# Nanobody substitutions against an SH3b domain-containing protein

The target was an SH3b domain-containing protein from Actinomycetes.

Target sequence: MNTKRTAVTTAAVLTLLGTLFASPAAAAPPQGDFTATGVKIRSSYHTDSSVRGHGNPGDGYTWMGGQSNAEAVHCPDGSVKDHWTYVHNNRTGVEGYVSDCFIREF

Starting nanobody, numbered sequentially along the chain: QLQLVESGGGLVQAGGSMRLSCAASGFTSIAWMGWHRQAPGKQRELVAKILDDSTRFDDSVKGRFTISRDNTKNTVYLQMNSLKVEDTAVYYCAALEYVSGKYNHYWGQGTQVTVSS

Computed backbone of the complex, before any changes:
């Protein structure tokens, strides 16, 4: 008893043309993070401005510019910084100014 | 179609200068433009970015690199001076777009910068 099986090999033509077209937008990776818990995200680059929300380590942020020569802040490491960064908190969506004392850019 | 088109890379001696350009087309709303770089065996890292008059630089390039943007051409420039061998990398143009409450990151193809000692 002989059973013949004819294997039909379908050659799939893999077209790489998809890599030549624009890819859809990718979600932005964070550009930095908060270096302490409860970092205030403020309405202005002043320590007496209203607090819009907070940042915590692991939240991540998107950089949206900043202000040089702003109110100086004494950092926990003993340095003094007068630059404030305008952030978008990637976890919460809150936007505002944060002293550069409390962020680390990646 | 969204495009970031880079130009200006190549080979340069240490201590030399080089200027990179990147033209953006097809974008609706660009928040910032800039450059990242990737050295062999390393992660892609920020070099510089610009939004209006705000700029940000990696500490390793402060005082040596400058960044500017031509709003009429939607083109960003990186001027690299006092180049070091450590600056050897593929440099990628980057743009952040804000659409419908979301931030989206776009990359160019990259341009090789090689600094020889």
């Amino acid at each position: 008893m002989n059973t013949k099986r004819t294997a039909v090999t379908t050659a799939a033509v893999l077209t790489l043309l998809g890599t030549l077209f624009a890819s859809p937008a990718a979600a932005a990776p964070p550009q930095g993070d908060f270096t302490a818990t409860g970092v205030k995200i403020r309405s202005s680059y002043h320590t007496d401005s209203s607090v819009r929300g907070h940042g915590n380590p692991g939240d991540g942020y998107t950089w949206m510019g900043g202000q040089s020569n702003a109110e100086a802040v004494h950092c926990p490491d003993g340095s003094v910084k007068d630059h404030w960064t305008y952030v978008h908190n990637n976890r919460t969506g809150v936007e505002g100014y944060v002293s550069d004392c409390f962020i680390r850019e990646f | 179609q969204l495009q970031l088109v880079e130009s200006g890379g190549g080979l340069v001696q240490a201590g030399g200068s080089m200027r990179l350009s990147c033209a953006a087309s097809g974008f609706t709303s660009i928040a910032w433009m800039g450059w990242h770089r990737q050295a062999p065996g390393k992660q892609r890292e920020l070099v510089a970015k610009i939004l209006d008059d705000s700029t940000r630089f990696d500490d390793s390039v402060k005082g040596r690199f400058t960044i500017s943007r031509d709003n009429t051409k939607n083109t960003v420039y990186l001027q690299m001076n006092s180049l070091k061998v450590e600056d050897t990398a593929v440099y990628y143009c980057a743009a952040l777009e804000y659409v419908s409450g979301k931030y989206n990151h776009y990359w160019g193809q990259g341009t090789q910068v090689t600094v020889s000692s």

All structures and binding changes described here were predicted by computation, and none was observed experimentally.

## L51I and Y106E

The first design combined L51I in CDR2 with Y106E in CDR3 and was predicted to bind about as tightly as the starting nanobody. Binder L51 had rested on target W63 and M64, and binder Y106 on target A25. Neither replacement held a steady contact, and the nanobody sat differently, so the contacts did not explain the even result. The starting sequence remained the template, the best design so far and the basis for the next.

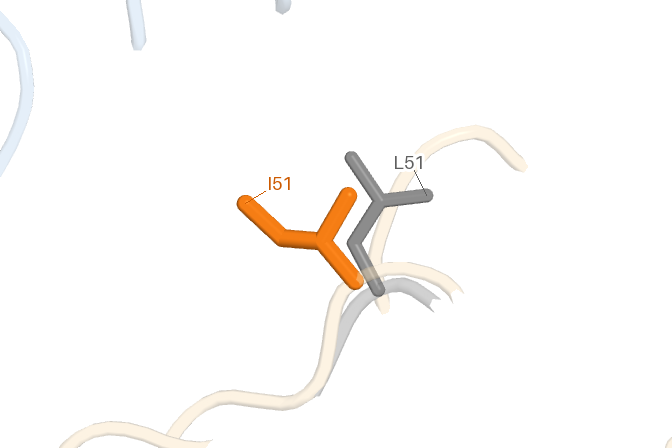
L51I with the old binder laid onto the new pose, the old side chain gray and the new one orange; target residues, blue in the close-ups, were too distant to draw here. Only one of the repeated predictions is pictured each time, with dashes for its possible hydrogen bonds; a bond that most other predictions lack is treated as absent in the text.

## L51M

With L51M alone, the modelled interface deteriorated. Leucine's packing against target W63 and M64 gave way to a complex with no reliable arrangement. Methionine is also hydrophobic but is longer and more flexible, which suggested that shape mattered at this position.

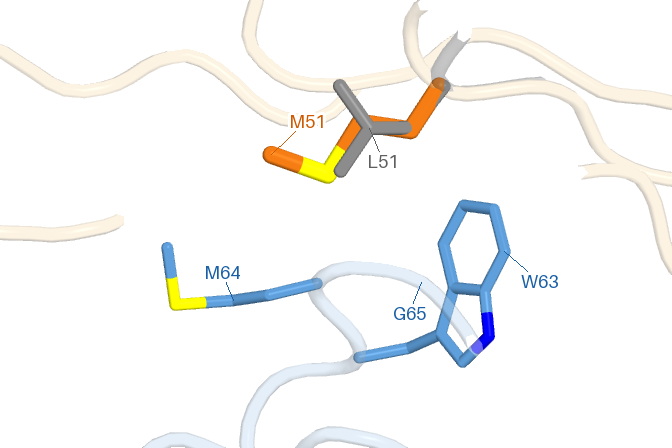
L51M beside target W63, M64 and G65.

## R56Y

The CDR2 substitution R56Y was predicted to be harmful. The arginine had lain against target W63 and formed a salt bridge with target E105, whereas the tyrosine variant could not be placed with confidence. Tyrosine can pack against an aromatic ring but carries no positive charge, making the loss of the salt bridge a plausible cause.

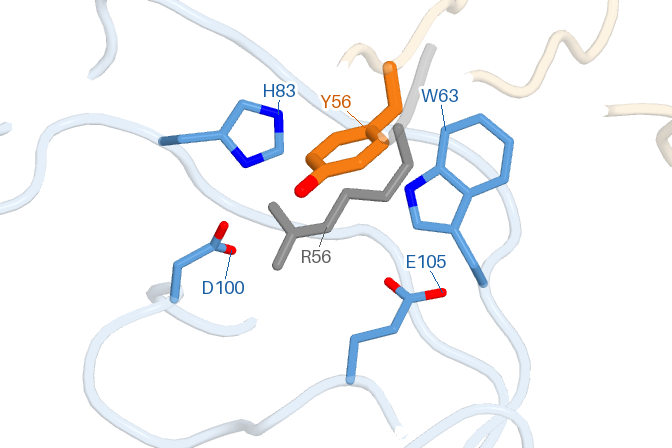
R56Y with target W63, H83, D100 and E105.

## W32V and T55M

A design carrying W32V in CDR1 and T55M in CDR2 was predicted to bind more weakly. Binder W32 had packed against target Q31 and W63 and hydrogen-bonded to the W63 backbone, while binder T55 only grazed W63. No dependable pose emerged. Valine lacks both the broad ring and the side-chain hydrogen-bond donor of tryptophan, although its effect could not be separated from that of T55M.

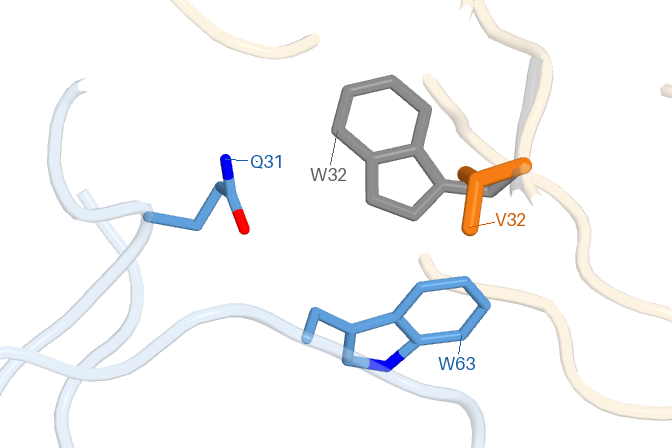
W32V near target Q31 and W63, with the variant laid onto the template's pose.

## L51V

Shortening the CDR2 leucine with L51V was predicted to be harmless, though it brought no gain. The variant's placement was uncertain, leaving open whether valine kept leucine's contacts with target W63 and M64. Set beside the isoleucine and methionine results, this suggested a tolerance for compact, branched side chains. The template kept L51.

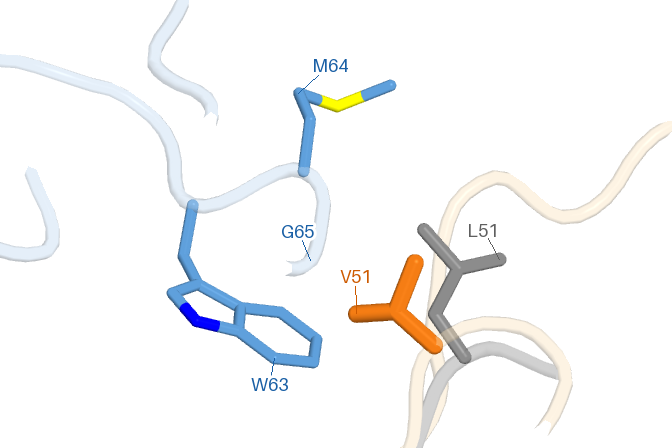
L51V superimposed on the template's pose, with target W63, M64 and G65.

## R56H and N104R

The modelled interface deteriorated when R56H in CDR2 was paired with N104R in CDR3. In the template, R56 had engaged target W63 and E105, and N104 had lain against target A25; the new contacts could not be assigned reliably. Histidine is shorter than arginine and mostly uncharged at neutral pH, so it probably made a poor partner for E105, but N104R may also have contributed.

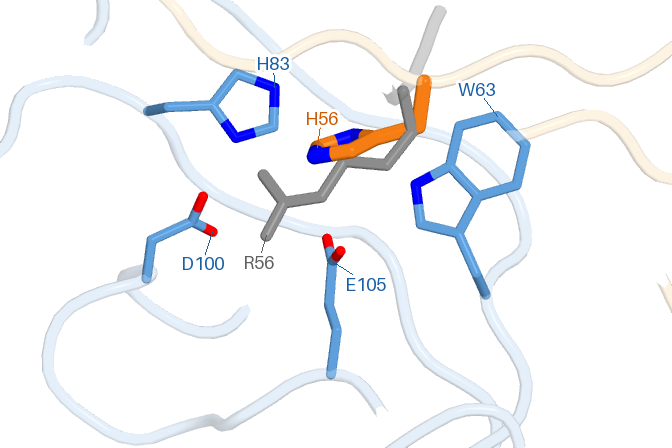
R56H among target W63, H83, D100 and E105.

## Y103F

The Y103F design, altered in CDR3, was predicted to bind more tightly and became the template. Tyrosine had packed against target M64 and H88 and hydrogen-bonded to target E95. Phenylalanine gave up that bond, extended the packing to target T62 and kept the backbone-to-backbone hydrogen bond with target A28. Nearby, binder H105 lost its contact with target P29. The ring may have settled better without a hydroxyl, whose hydrogen bond need not repay the cost of shedding water.

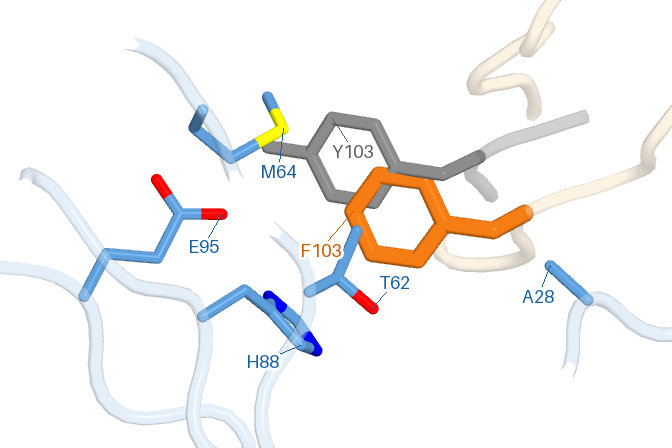
Y103F with target A28, T62, M64, H88 and E95.

## I50L and S54T

Together, the CDR2 substitutions I50L and S54T were predicted to be very harmful to the new template. Binder I50 had only brushed target W63, but S54 had fitted against target W63 and G65 and hydrogen-bonded to the backbone of G66. The variant had no well-defined pose. Threonine's extra methyl group might have crowded this close approach, or leucine might have shifted CDR2; the pair could not distinguish these explanations.

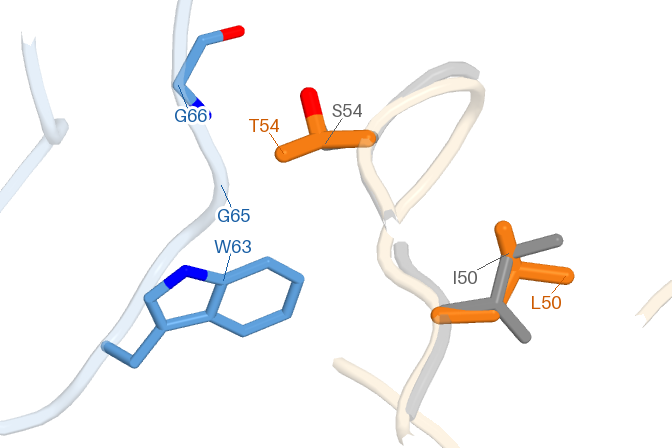
S54T and I50L laid onto the template's pose, beside target W63, G65 and G66.

## L51K and L96I

Combining L51K in CDR2 with L96I in CDR3 weakened predicted binding. Binder L51 had covered target W63 and M64, while L96 made only glancing contact with target A28 and T62. Neither new side chain could be located with confidence. A charged lysine seemed ill suited to that hydrophobic patch, though L96I was not tested separately.

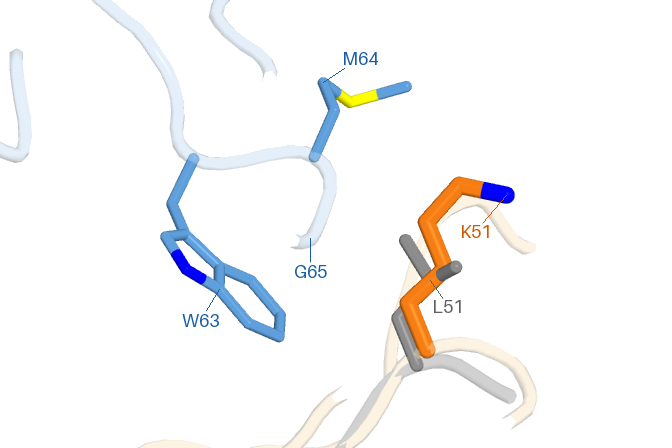
L51K next to target W63, M64 and G65.

## W32R

With W32R in CDR1, the modelled interface deteriorated sharply. Tryptophan had packed against target Q31 and W63 and bonded to the latter's backbone, and no trustworthy arrangement was found with arginine. Arginine can donate hydrogen bonds too, so donor capacity alone seemed unable to replace a large aromatic surface.

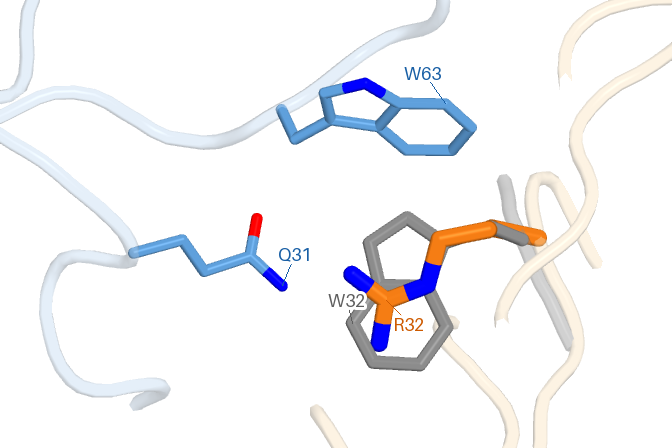
W32R overlaid on the template's pose, with target Q31 and W63.

## R56Y in the F103 background

R56Y, now made in the template containing F103, was predicted to bind much more weakly. It again removed the CDR2 arginine that touched target W63 and paired with target E105, and again left the binding geometry unresolved. Losses in both backgrounds strengthened the inference that this position needed a long, positively charged side chain.

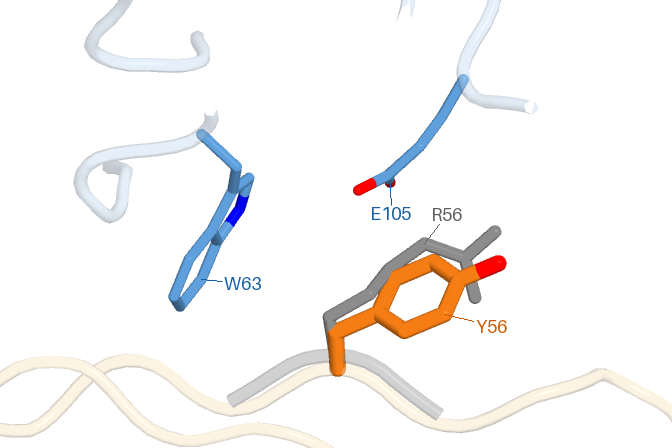
R56Y placed on the template's pose, beside target W63 and E105.

## W32L

The CDR1 substitution W32L was predicted to be strongly harmful. Leucine retained hydrophobic character but could offer neither tryptophan's flat face to target Q31 and W63 nor its side-chain hydrogen bond, and the resulting pose was uncertain. Taken with the arginine and valine designs, this pointed to a need for the indole ring itself.

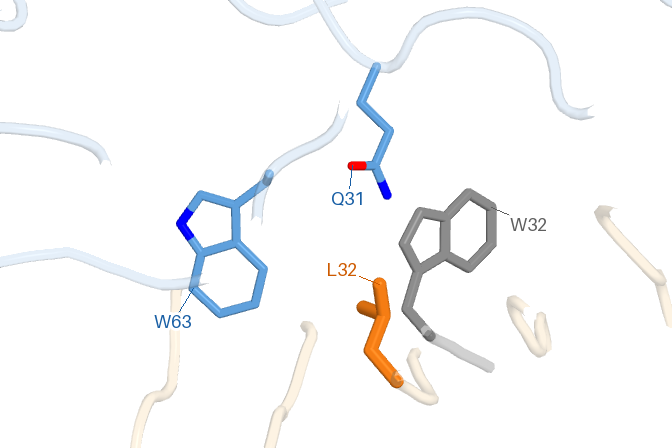
W32L with target Q31 and W63.

## L51Y

Placing an aromatic ring in CDR2 through L51Y made the modelled interface deteriorate. Tyrosine kept leucine's contacts with target W63 and M64 and also reached G65. However, binder A31 lost its packing against M64, and binder W32 lost its hydrogen bond to the W63 backbone. The larger ring appeared to gain its local contact at the expense of neighbouring CDR1.

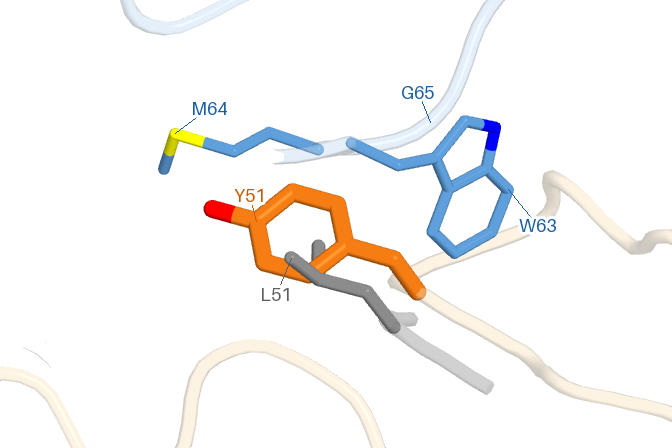
L51Y against target W63, M64 and G65.

## L96F

The design with L96F in CDR3 was predicted to bind more weakly. Phenylalanine packed against target A28 and T62, which leucine had scarcely reached, but binder H105 lost its own packing against A28. The added bulk may have displaced a useful neighbour in the same loop.

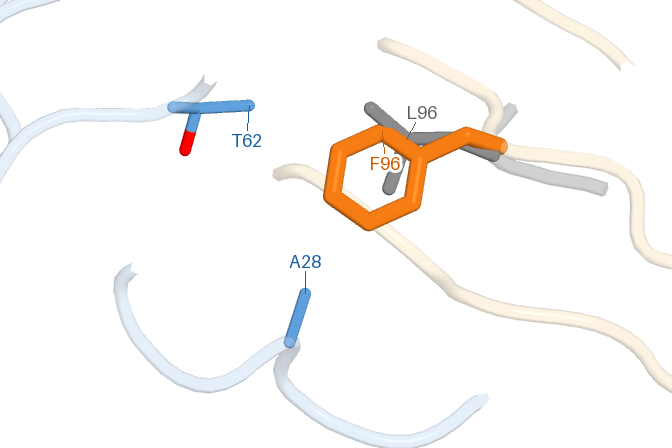
L96F beside target A28 and T62.

## N104L and H105L

With the adjacent CDR3 substitutions N104L and H105L, the modelled interface improved greatly, and both joined F103 in the template. Binder N104 had packed against target A25, whereas L104 only skimmed target A25 through A28. L105 preserved histidine's backbone-to-backbone hydrogen bond with target A26 and its packing against A28. Elsewhere, binder W32 gained a hydrogen bond to target Q31.

These modest contact changes did not fully explain so large a gain. Leucines plausibly suited the nonpolar alanine stretch better than the polar residues they replaced, but neither substitution could be credited alone.

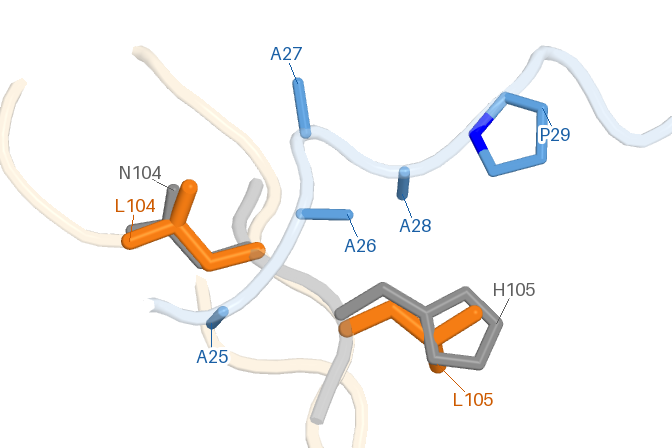
H105L and N104L along target A25, A26, A27, A28 and P29.

## F103P

Introducing proline into CDR3 with F103P was predicted to be harmful. Proline kept the backbone hydrogen bond with target A28 and the packing against target T62 and H88, but no longer reached M64. Binder Y98 picked up contacts with M64 and H88, including a hydrogen bond to H88, while binder W32 lost its bond to target Q31. The rearrangement apparently did not make up for the missing phenyl ring.

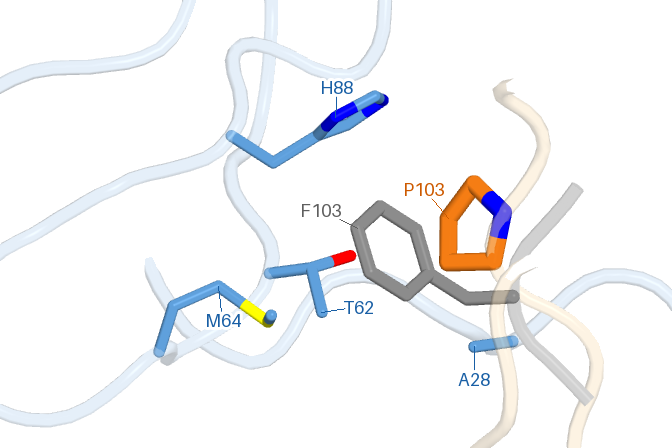
F103P with target A28, T62, M64 and H88.

## S29R

S29R in CDR1 left predicted binding essentially unchanged and was not carried forward. Neither serine nor arginine made a persistent contact with the target, which probably explained why such a change in size and charge was tolerated.

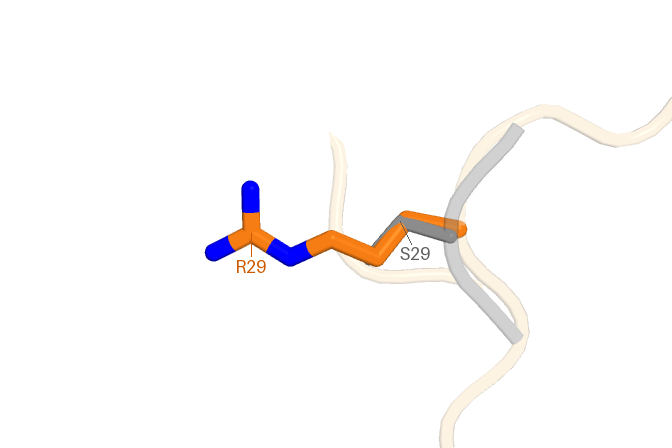
S29R, with no target residue near enough to draw.

## F103Y and L104N

Restoring two original CDR3 residues through F103Y and L104N gave a design predicted to bind far more weakly. Binder F103 had engaged target A28, T62, M64 and H88; tyrosine instead lay against target P30, D33 and F106 and hydrogen-bonded to D33. N104 had no steady contact where leucine had skimmed the alanines, and binder W32 lost its bond to target Q31. Since L105 was still present, it seemed insufficient by itself to hold the template's arrangement.

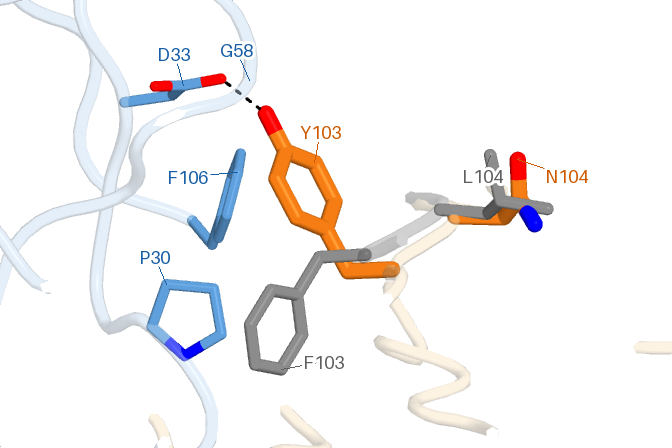
F103Y and L104N with the old binder laid onto the new pose, near target P30, D33, G58 and F106.

## Y103F, N104L and H105L together

The best design overall carried Y103F, N104L and H105L, all in CDR3. It was predicted to bind much more tightly than the starting nanobody, and its interface was modelled with moderate confidence.

Final sequence: QLQLVESGGGLVQAGGSMRLSCAASGFTSIAWMGWHRQAPGKQRELVAKILDDSTRFDDSVKGRFTISRDNTKNTVYLQMNSLKVEDTAVYYCAALEYVSGKFLLYWGQGTQVTVSS

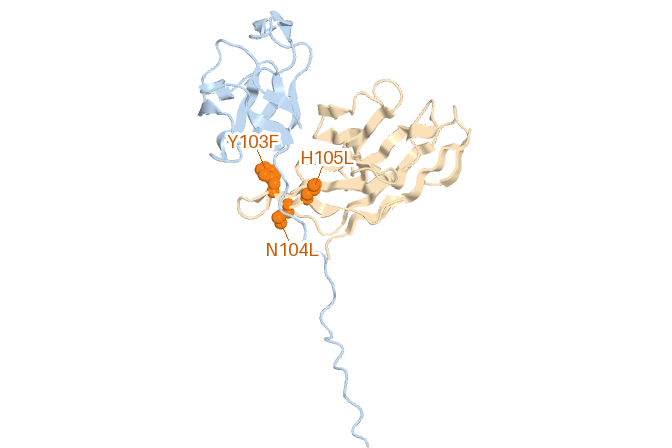
The whole final complex, with the target pale blue, the binder pale orange and the side chains changed by Y103F, N104L and H105L as orange spheres.

## What the predictions favored

The predictions favored a binder that surrounded target W63 and M64 with CDR1 and CDR2. Binder position 32 called for tryptophan, which packed against target Q31 and W63 and, in the best design, hydrogen-bonded to Q31. Binder K49 and R56 each lay against W63 and formed a salt bridge with target E105, supporting long, positive side chains there, although K49 was never varied. Position 51 suited leucine and tolerated other branched aliphatic residues, with changed or uncertain poses. The small binder residue S54 bonded to the backbone of target G66, but was changed only alongside I50.

In CDR3, the favored pattern was phenylalanine at 103 against target T62, M64 and H88, followed by the leucine pair at 104 and 105 beside the target's alanine stretch. Backbone hydrogen bonds from binder 103 and 105 to target A28 and A26 held that loop alongside the target.

The predictions argued against replacing binder W32, removing the charge at 56, putting longer or aromatic residues at 51, using tyrosine or proline at 103, and enlarging 96 to phenylalanine. Extra local packing at 51 or 96 came with lost contacts elsewhere and weaker predicted binding, so any added bulk needed to be judged across the whole interface.